Scientist: The target is a SnoaL-like polyketide cyclase from Haloferacales, with this sequence: MDESVRTRAEELQREYTETVWNRGEVDGADEHFADDVVVHDVPQTADYEGRDAFKQWVQEIRTAFPDFEVDVEGVVVGDDAIVARWVARGTNEGELSAFGVPPTGESVEWSGVTVYEMEGEEIVEAWWYYDMLGLLTQLGTIPEAPTA

The starting design is a minibinder of 67 residues: SLLDELRRIVSDAIRDNGDDPVAVQRQLLRGVSELYRERGLTPEEAREAYARVLDGFAAYVRRLESR

Backbone model:
Amino acid sequence: MDESVRTRAEELQREYTETVWNRGEVDGADEHFADDVVVHDVPQTADYEGRDAFKQWVQEIRTAFPDFEVDVEGVVVGDDAIVARWVARGTNEGELSAFGVPPTGESVEWSGVTVYEMEGEEIVEAWWYYDMLGLLTQLGTIPEAPTA
Amino acid sequence: SLLDELRRIVSDAIRDNGDDPVAVQRQLLRGVSELYRERGLTPEEAREAYARVLDGFAAYVRRLESR
């Protein structure tokens, strides 16, 4: 029972990621997210309140990176939480408005961890932890940090 | 130093909460927020702080995956 619940939770997480992020079918979020979900963009210290705000962010990312892909490399399932570790990649052929980045033509790869708080099979809150410094450095908007 | 404080924040969160990643991330967020308020971090220092916390949290998640 517990193992089959864990397997189902991971399947839903991977399905949501593929449908919404990789195929850009943003209305797929309606099957996975609470209407009043809150998503915390931790590096930007910004919140996306509600499914519509989340969908707009997905669309903004896919505008900036029309070939955007994210691979979920690992999933941890807890009682009321899912934690996904991922790597994203894309080519900056559109404007990334949130960071004021014009189309640079750069191909980039960045990683992150997302914590999803669950009520049953529904996502009610999420926290995005991602390598914003690495992303912006590759885009040429922040110099690479020196290694010690 | 800021780096030492960030390492302590990460290690404390993992020590205090064990195999509960939601509790770990909540303690990490509180720790970084408090550090930001107390030290008055610049935007670039804040970005670096979150990057360091991400590294620690990702390593923790990897260890949970291998269990």

How does it sit on the target?

Colleague: The predictions cannot place it with any confidence, so there are no starting contacts to rely on. All the structures and binding effects we discuss are computed, and none is measured.

Scientist: Each trial modifies the best design so far, the incumbent, and is compared with it. What happens with L29F in the binder's second helix and E65M in its third?

Colleague: Predicted binding is reduced. A leucine becomes a larger aromatic residue, and a charged glutamate becomes a flexible, nonpolar methionine. Extra hydrophobic surface generally helps when it has somewhere to be buried, but neither version has a dependable pose. The starting design remains the incumbent.

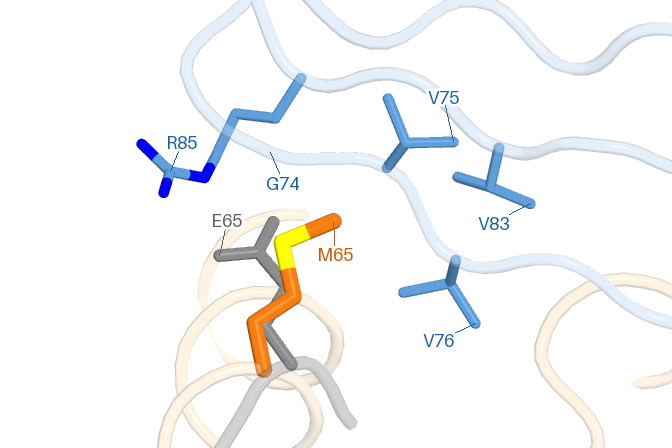
E65M is shown with the old side chain in gray, the new one in orange, and target residues G74, V75, V76, V83 and R85 in blue. In every panel, a dashed line is a polar contact in that particular model; the text follows the consensus of the predictions, so the two can differ.

Scientist: What if L29F is paired with R62E, in the third helix?

Colleague: The predicted effect is negative. R62E reverses a charge, and the binder's placement stays uncertain. L29F is common to both losing pairs, but without a trial of its own it cannot take the blame.

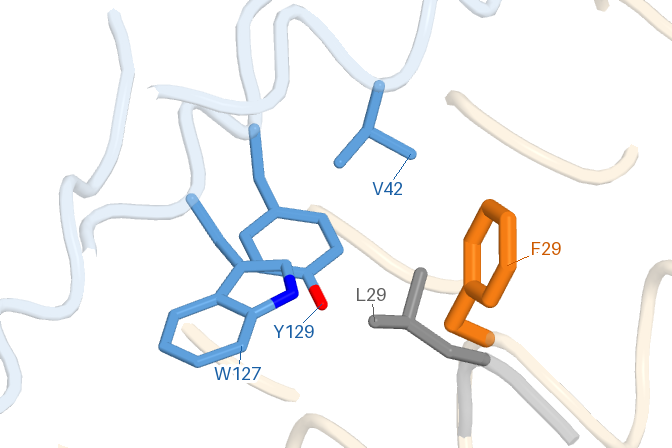
The binder's L29F is shown with target residues V42, W127 and Y129.

Scientist: How about E48R with L54A, both in the third helix?

Colleague: That pair reduces predicted binding. One mutation turns an acidic side chain basic, and the other trims leucine to a methyl group. With no reliable pose before or after, contacts cannot tell us which matters.

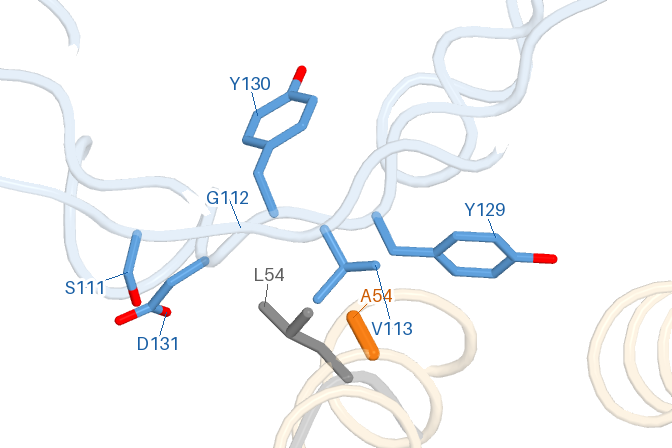
L54A appears with target residues S111, G112, V113, Y129, Y130 and D131.

Scientist: And E65A alone?

Colleague: Its predicted effect is negative too. Alanine removes the charge and generally suits a helix, yet the binder still finds no definite site.

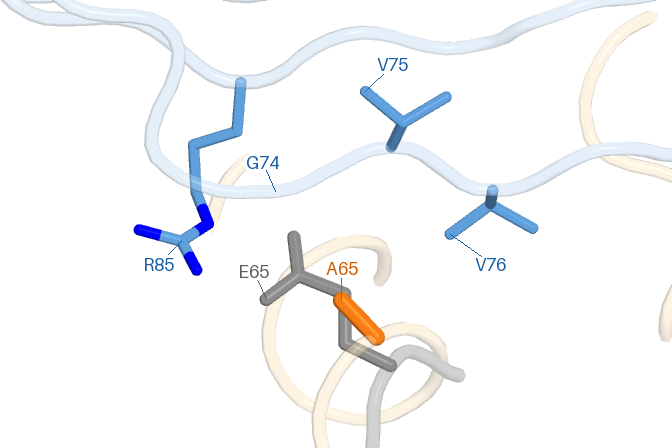
E65A is drawn with G74, V75, V76 and R85 of the target.

Scientist: What comes of Q25K in the second helix together with V61W in the third?

Colleague: Predicted binding is reduced. The pair adds a positive charge and a bulky aromatic ring, but the placement is too doubtful to assign a partner to either.

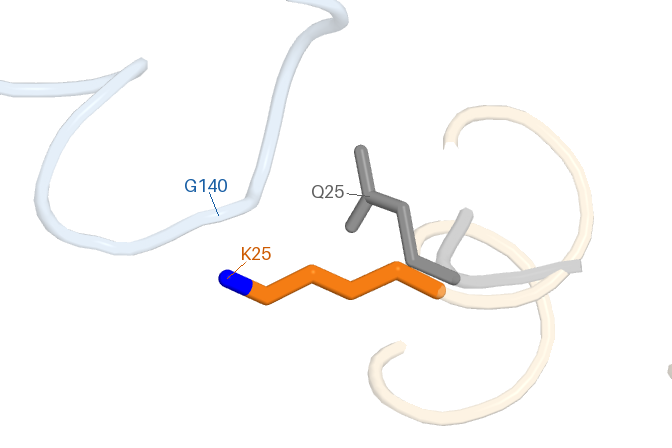
Q25K is shown with target residue G140, with the old binder laid onto the new pose.

Scientist: What does R62A do?

Colleague: It has a negative predicted effect. Removing this third-helix arginine takes away a long, positively charged side chain and leaves the pose unresolved, so I have no structural explanation.

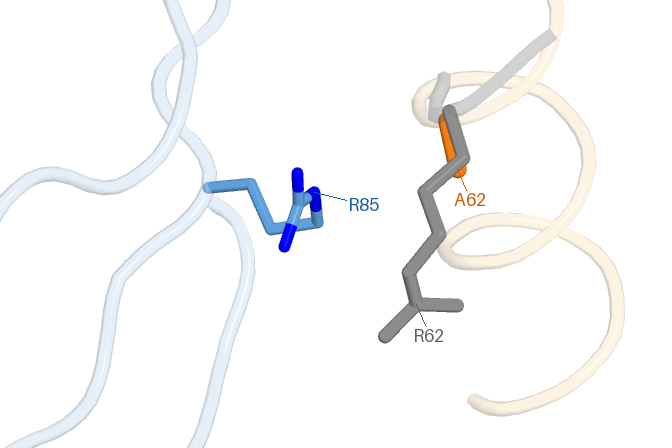
R62A appears with the target's R85.

Scientist: And L54D, on the same helix?

Colleague: Predicted binding is reduced again. Aspartate is costly to bury and less favorable in a helix than leucine. Either property could matter, though neither design is placed well enough to check.

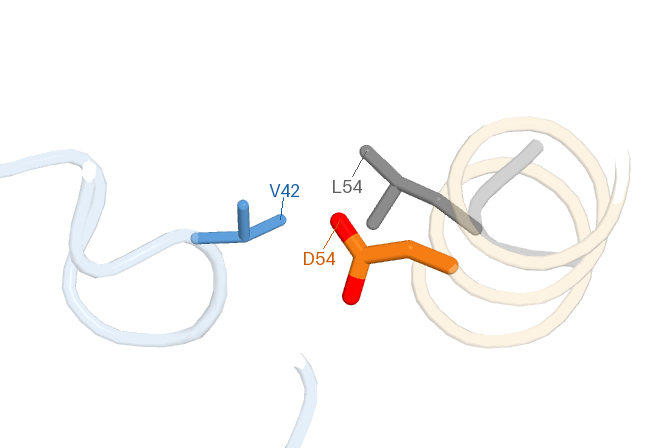
L54D is drawn with target residue V42, with the old binder superimposed on the new pose.

Scientist: Back on the second helix, how does R26L fare?

Colleague: The predicted effect is negative. Exchanging a charge for a hydrophobic side chain here yields no trustworthy arrangement of the two proteins.

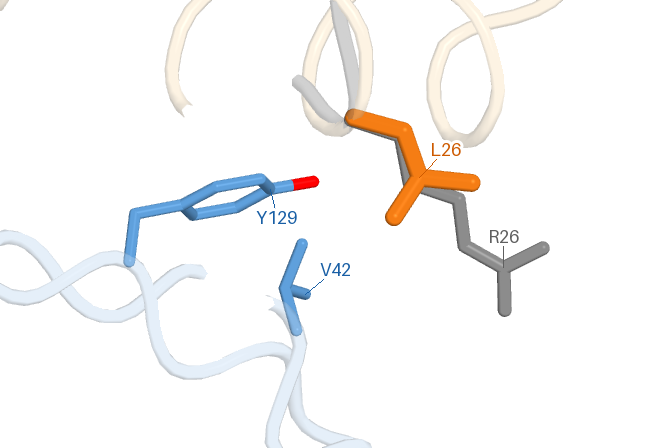
R26L is shown with target residues V42 and Y129, with the old binder overlaid on the new pose.

Scientist: What about E65D?

Colleague: It reduces predicted binding. Aspartate keeps the negative charge on a side chain shorter by one carbon, and where the binder sits is still unclear.

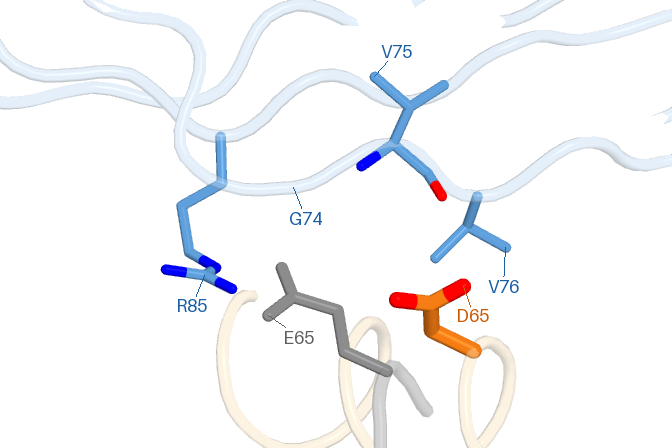
E65D appears with target residues G74, V75, V76 and R85.

Scientist: And Q25R?

Colleague: Here too the predicted effect is negative. A neutral amide becomes a longer, positive side chain. This echoes the trial containing Q25K, although neither offers a pose firm enough to explain the loss.

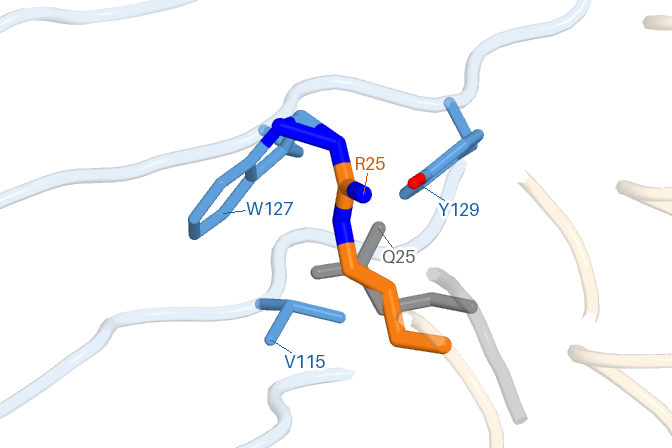
Q25R is drawn with the target's V115, W127 and Y129.

Scientist: How does E65V compare with the incumbent?

Colleague: Predicted binding is reduced, and the pose remains uncertain. Valine is nonpolar and branches close to the backbone, which helices tend to disfavor. But alanine also loses here, so helix preference alone cannot account for the pattern. The incumbent is still the starting design.

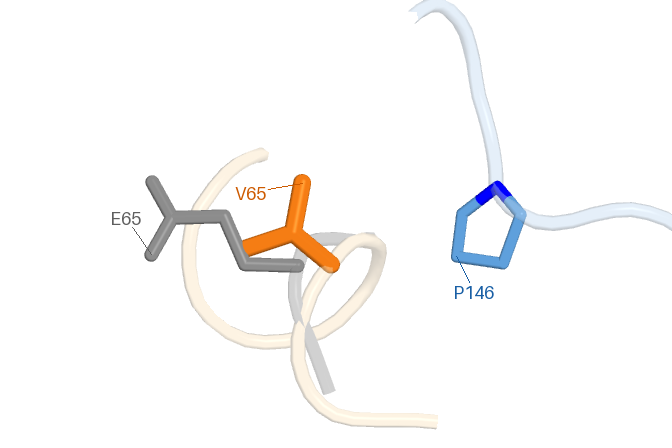
E65V is shown with target residue P146, with the old binder laid onto the new pose.

Scientist: What happens with V22L in the second helix and A58E in the third?

Colleague: Predicted binding is greatly improved, and the binder now has a defined pose. Its L22 rests against the target's E117 and W127, while its E58 lies against the target's V113, so both helices reach the target's strands. Each new side chain is longer than the old one, and that reach may help seat the binder. Since they arrive together, neither gets separate credit. Both pass into the new incumbent.

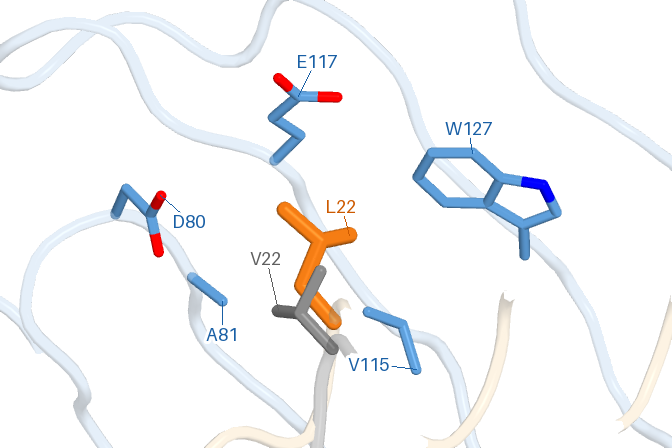
V22L appears with target residues D80, A81, V115, E117 and W127.

Scientist: On that background, what does Y50H in the third helix do?

Colleague: The predicted effect is strongly positive. The binder's Y50 touches target residues V42, P43, Y129 and Y130, and forms a hydrogen bond to the Y130 backbone. H50 keeps only the contacts with V42 and P43. Further along the helix, however, the binder's V53 now meets the target's Y129, and its L54 meets the target's G112. The smaller ring may let the helix settle more snugly, so that what one residue gives up is repaid by its neighbors. H50 is carried forward.

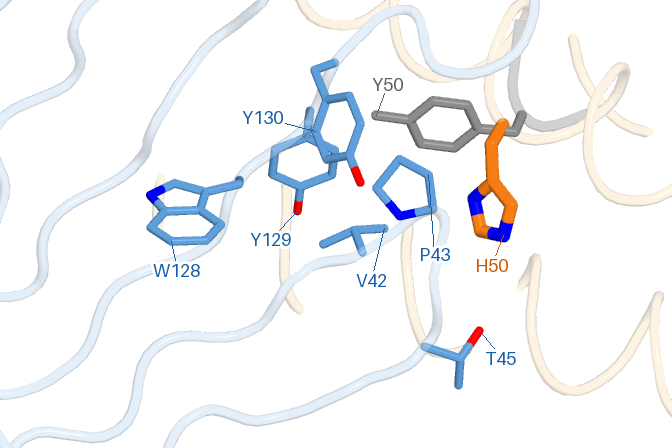
Y50H is drawn with target residues V42, P43, T45, W128, Y129 and Y130.

Scientist: What about E58R?

Colleague: Predicted binding is reduced. Like the glutamate, the arginine lies against the target's R85 and V113. It adds a salt bridge to the target's E73 and hydrogen bonds to the backbone of W86 and G112, but also brings a positive charge close to R85. Elsewhere, binder L22 gains contact with target V115, while binder V53 loses target Y129. The repulsion and lost packing may outweigh the new bonds in this particular design. The incumbent keeps E58.

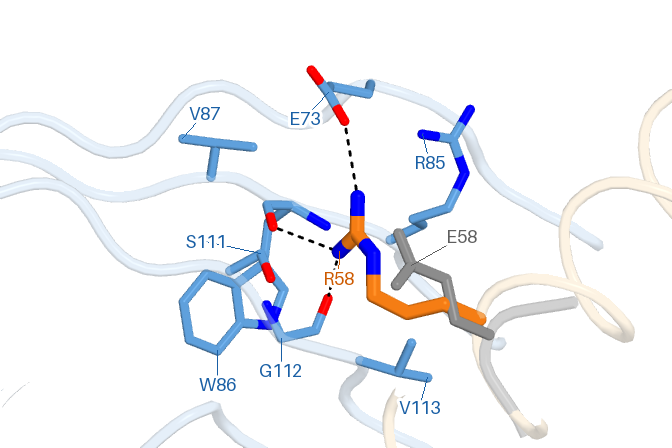
E58R is shown with target residues including E73, R85, W86, G112 and V113.

Scientist: And R47L, also in the third helix?

Colleague: That improves predicted binding. The binder's R47 leans on the target's M132 and I142, whereas L47 sits against M132 and L133 in a target helix. These partners are all nonpolar, so leucine plausibly covers them without the cost of drawing a charge away from water. L47 joins the incumbent.

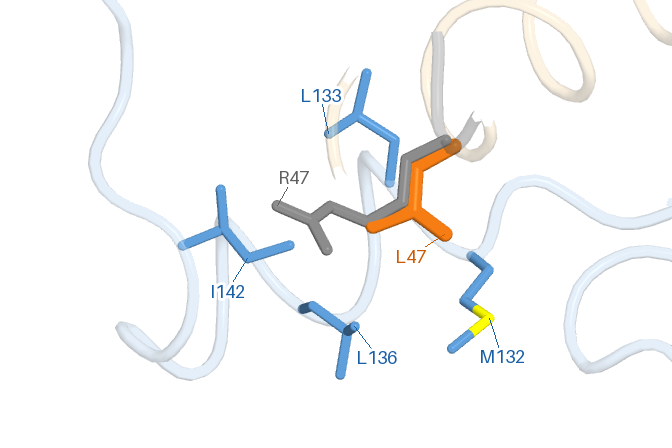
R47L appears with the target's M132, L133, L136 and I142.

Scientist: What is the result of Q25L in the second helix combined with E58R?

Colleague: The predicted effect is positive, and both are kept. The binder's Q25 lies against target residues V115, W127 and Y129 and forms hydrogen bonds with Y129. L25 gives up those bonds but keeps the same neighbors, whose largely nonpolar surfaces should suit leucine. R58 retains the glutamate's contacts with the target's R85 and V113 and extends to S111 and G112. It again forms the E73 salt bridge and the hydrogen bonds to the W86 and G112 backbone, still close to the like charge of R85.

Other binder residues adjust as well. L22 gains the target's V115, R26 gains its W127, and H50 makes a hydrogen bond to its Y129. Meanwhile L29 parts from the target's W127, H50 from its V42, and F57 from its Y129.

Scientist: Given the earlier result for E58R, does Q25L deserve the credit?

Colleague: Possibly, but Q25L has no trial alone, and the background now includes L47. The arginine could be a cost that L25 offsets, or it could be useful in this setting. The gain belongs to the pair.

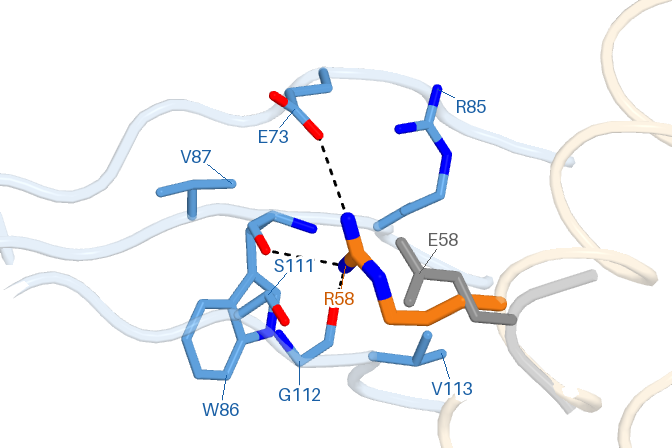
E58R is drawn with target residues E73, R85, W86, V87, S111, G112 and V113.

Scientist: How does V53F in the third helix fare?

Colleague: Predicted binding is sharply reduced. The binder's V53 fits against the target's Y129, but the larger F53 only grazes it, and the pose shifts. Binder L22 leaves target V115 and E117 for V76 and G78, while the target's V83 loses binder P21 and meets binder L25. The ring probably cannot be accommodated in the existing arrangement, and the disturbance reaches the other helix. V53 stays.

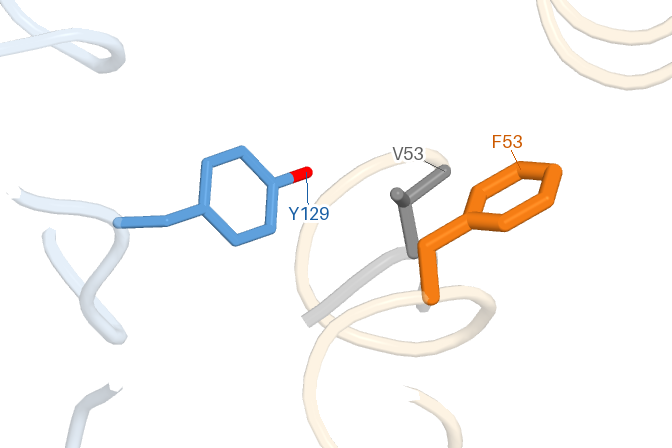
V53F is shown with the target's Y129.

Scientist: And L54Q, next to it?

Colleague: The predicted effect is negative. The binder's L54 spreads across target residues G112, V113, Y129, Y130 and D131. Glutamine keeps only Y129 and Y130 among those, and adds a hydrogen bond to the backbone of the target's S111. That bond apparently does not repay the lost packing and the cost of burying a polar group. The incumbent keeps L54.

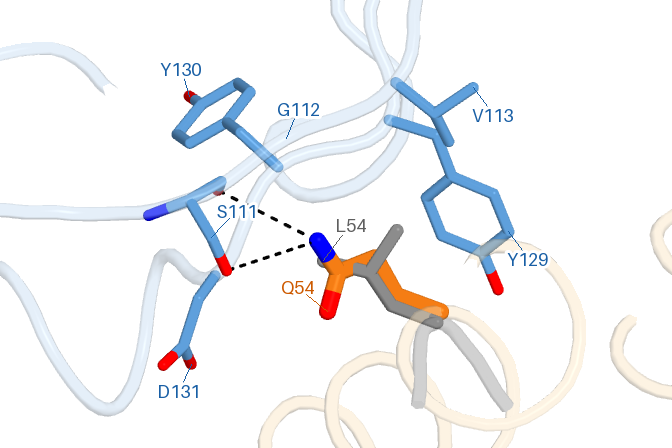
L54Q appears with target residues S111, G112, V113, Y129, Y130 and D131.

Scientist: Which design comes out best overall?

Colleague: The one carrying V22L, Q25L, R47L, Y50H and A58R, with position 58 changed by way of glutamate. Its predicted binding is greatly improved over the start, and its interface is modelled with confidence. Its sequence is: SLLDELRRIVSDAIRDNGDDPLAVLRQLLRGVSELYRERGLTPEEALEAHARVLDGFRAYVRRLESR

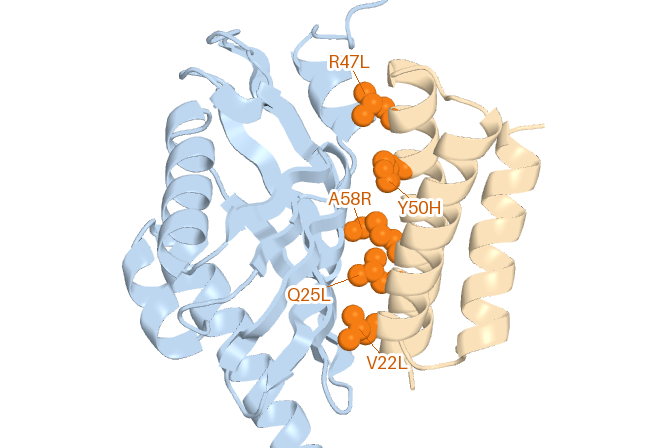
The whole final complex is shown with the target in pale blue, the binder in pale orange, and the side chains that differ from the start as orange spheres.

Scientist: So what does this target want from a binder?

Colleague: The predictions favor two helices laying mostly nonpolar side chains across the target's strands, around V113, V115, W127 and Y129. On the binder's second helix, that means leucines at 22 and 25, though each is supported only as part of a pair. On the third, they favor leucine at 47 against the target's M132 and L133, histidine over tyrosine at 50, a compact valine at 53 and leucine at 54. The binder's F57, V61 and L64 continue the nonpolar stripe.

Charged residues have partners alongside this patch: binder R26 pairs with target E117, binder R58 with target E73, and binder E65 with target R85. Those pairings look worth preserving, although their separate value in the final design is untested, and arginine at 58 wins only in combination.

The predictions argue against a bulky ring at 53 and a polar side chain at 54, and suggest care with positive charge near the target's R85. Above all, they favor side chains sized to let both helices pack well, even at the price of a hydrogen bond.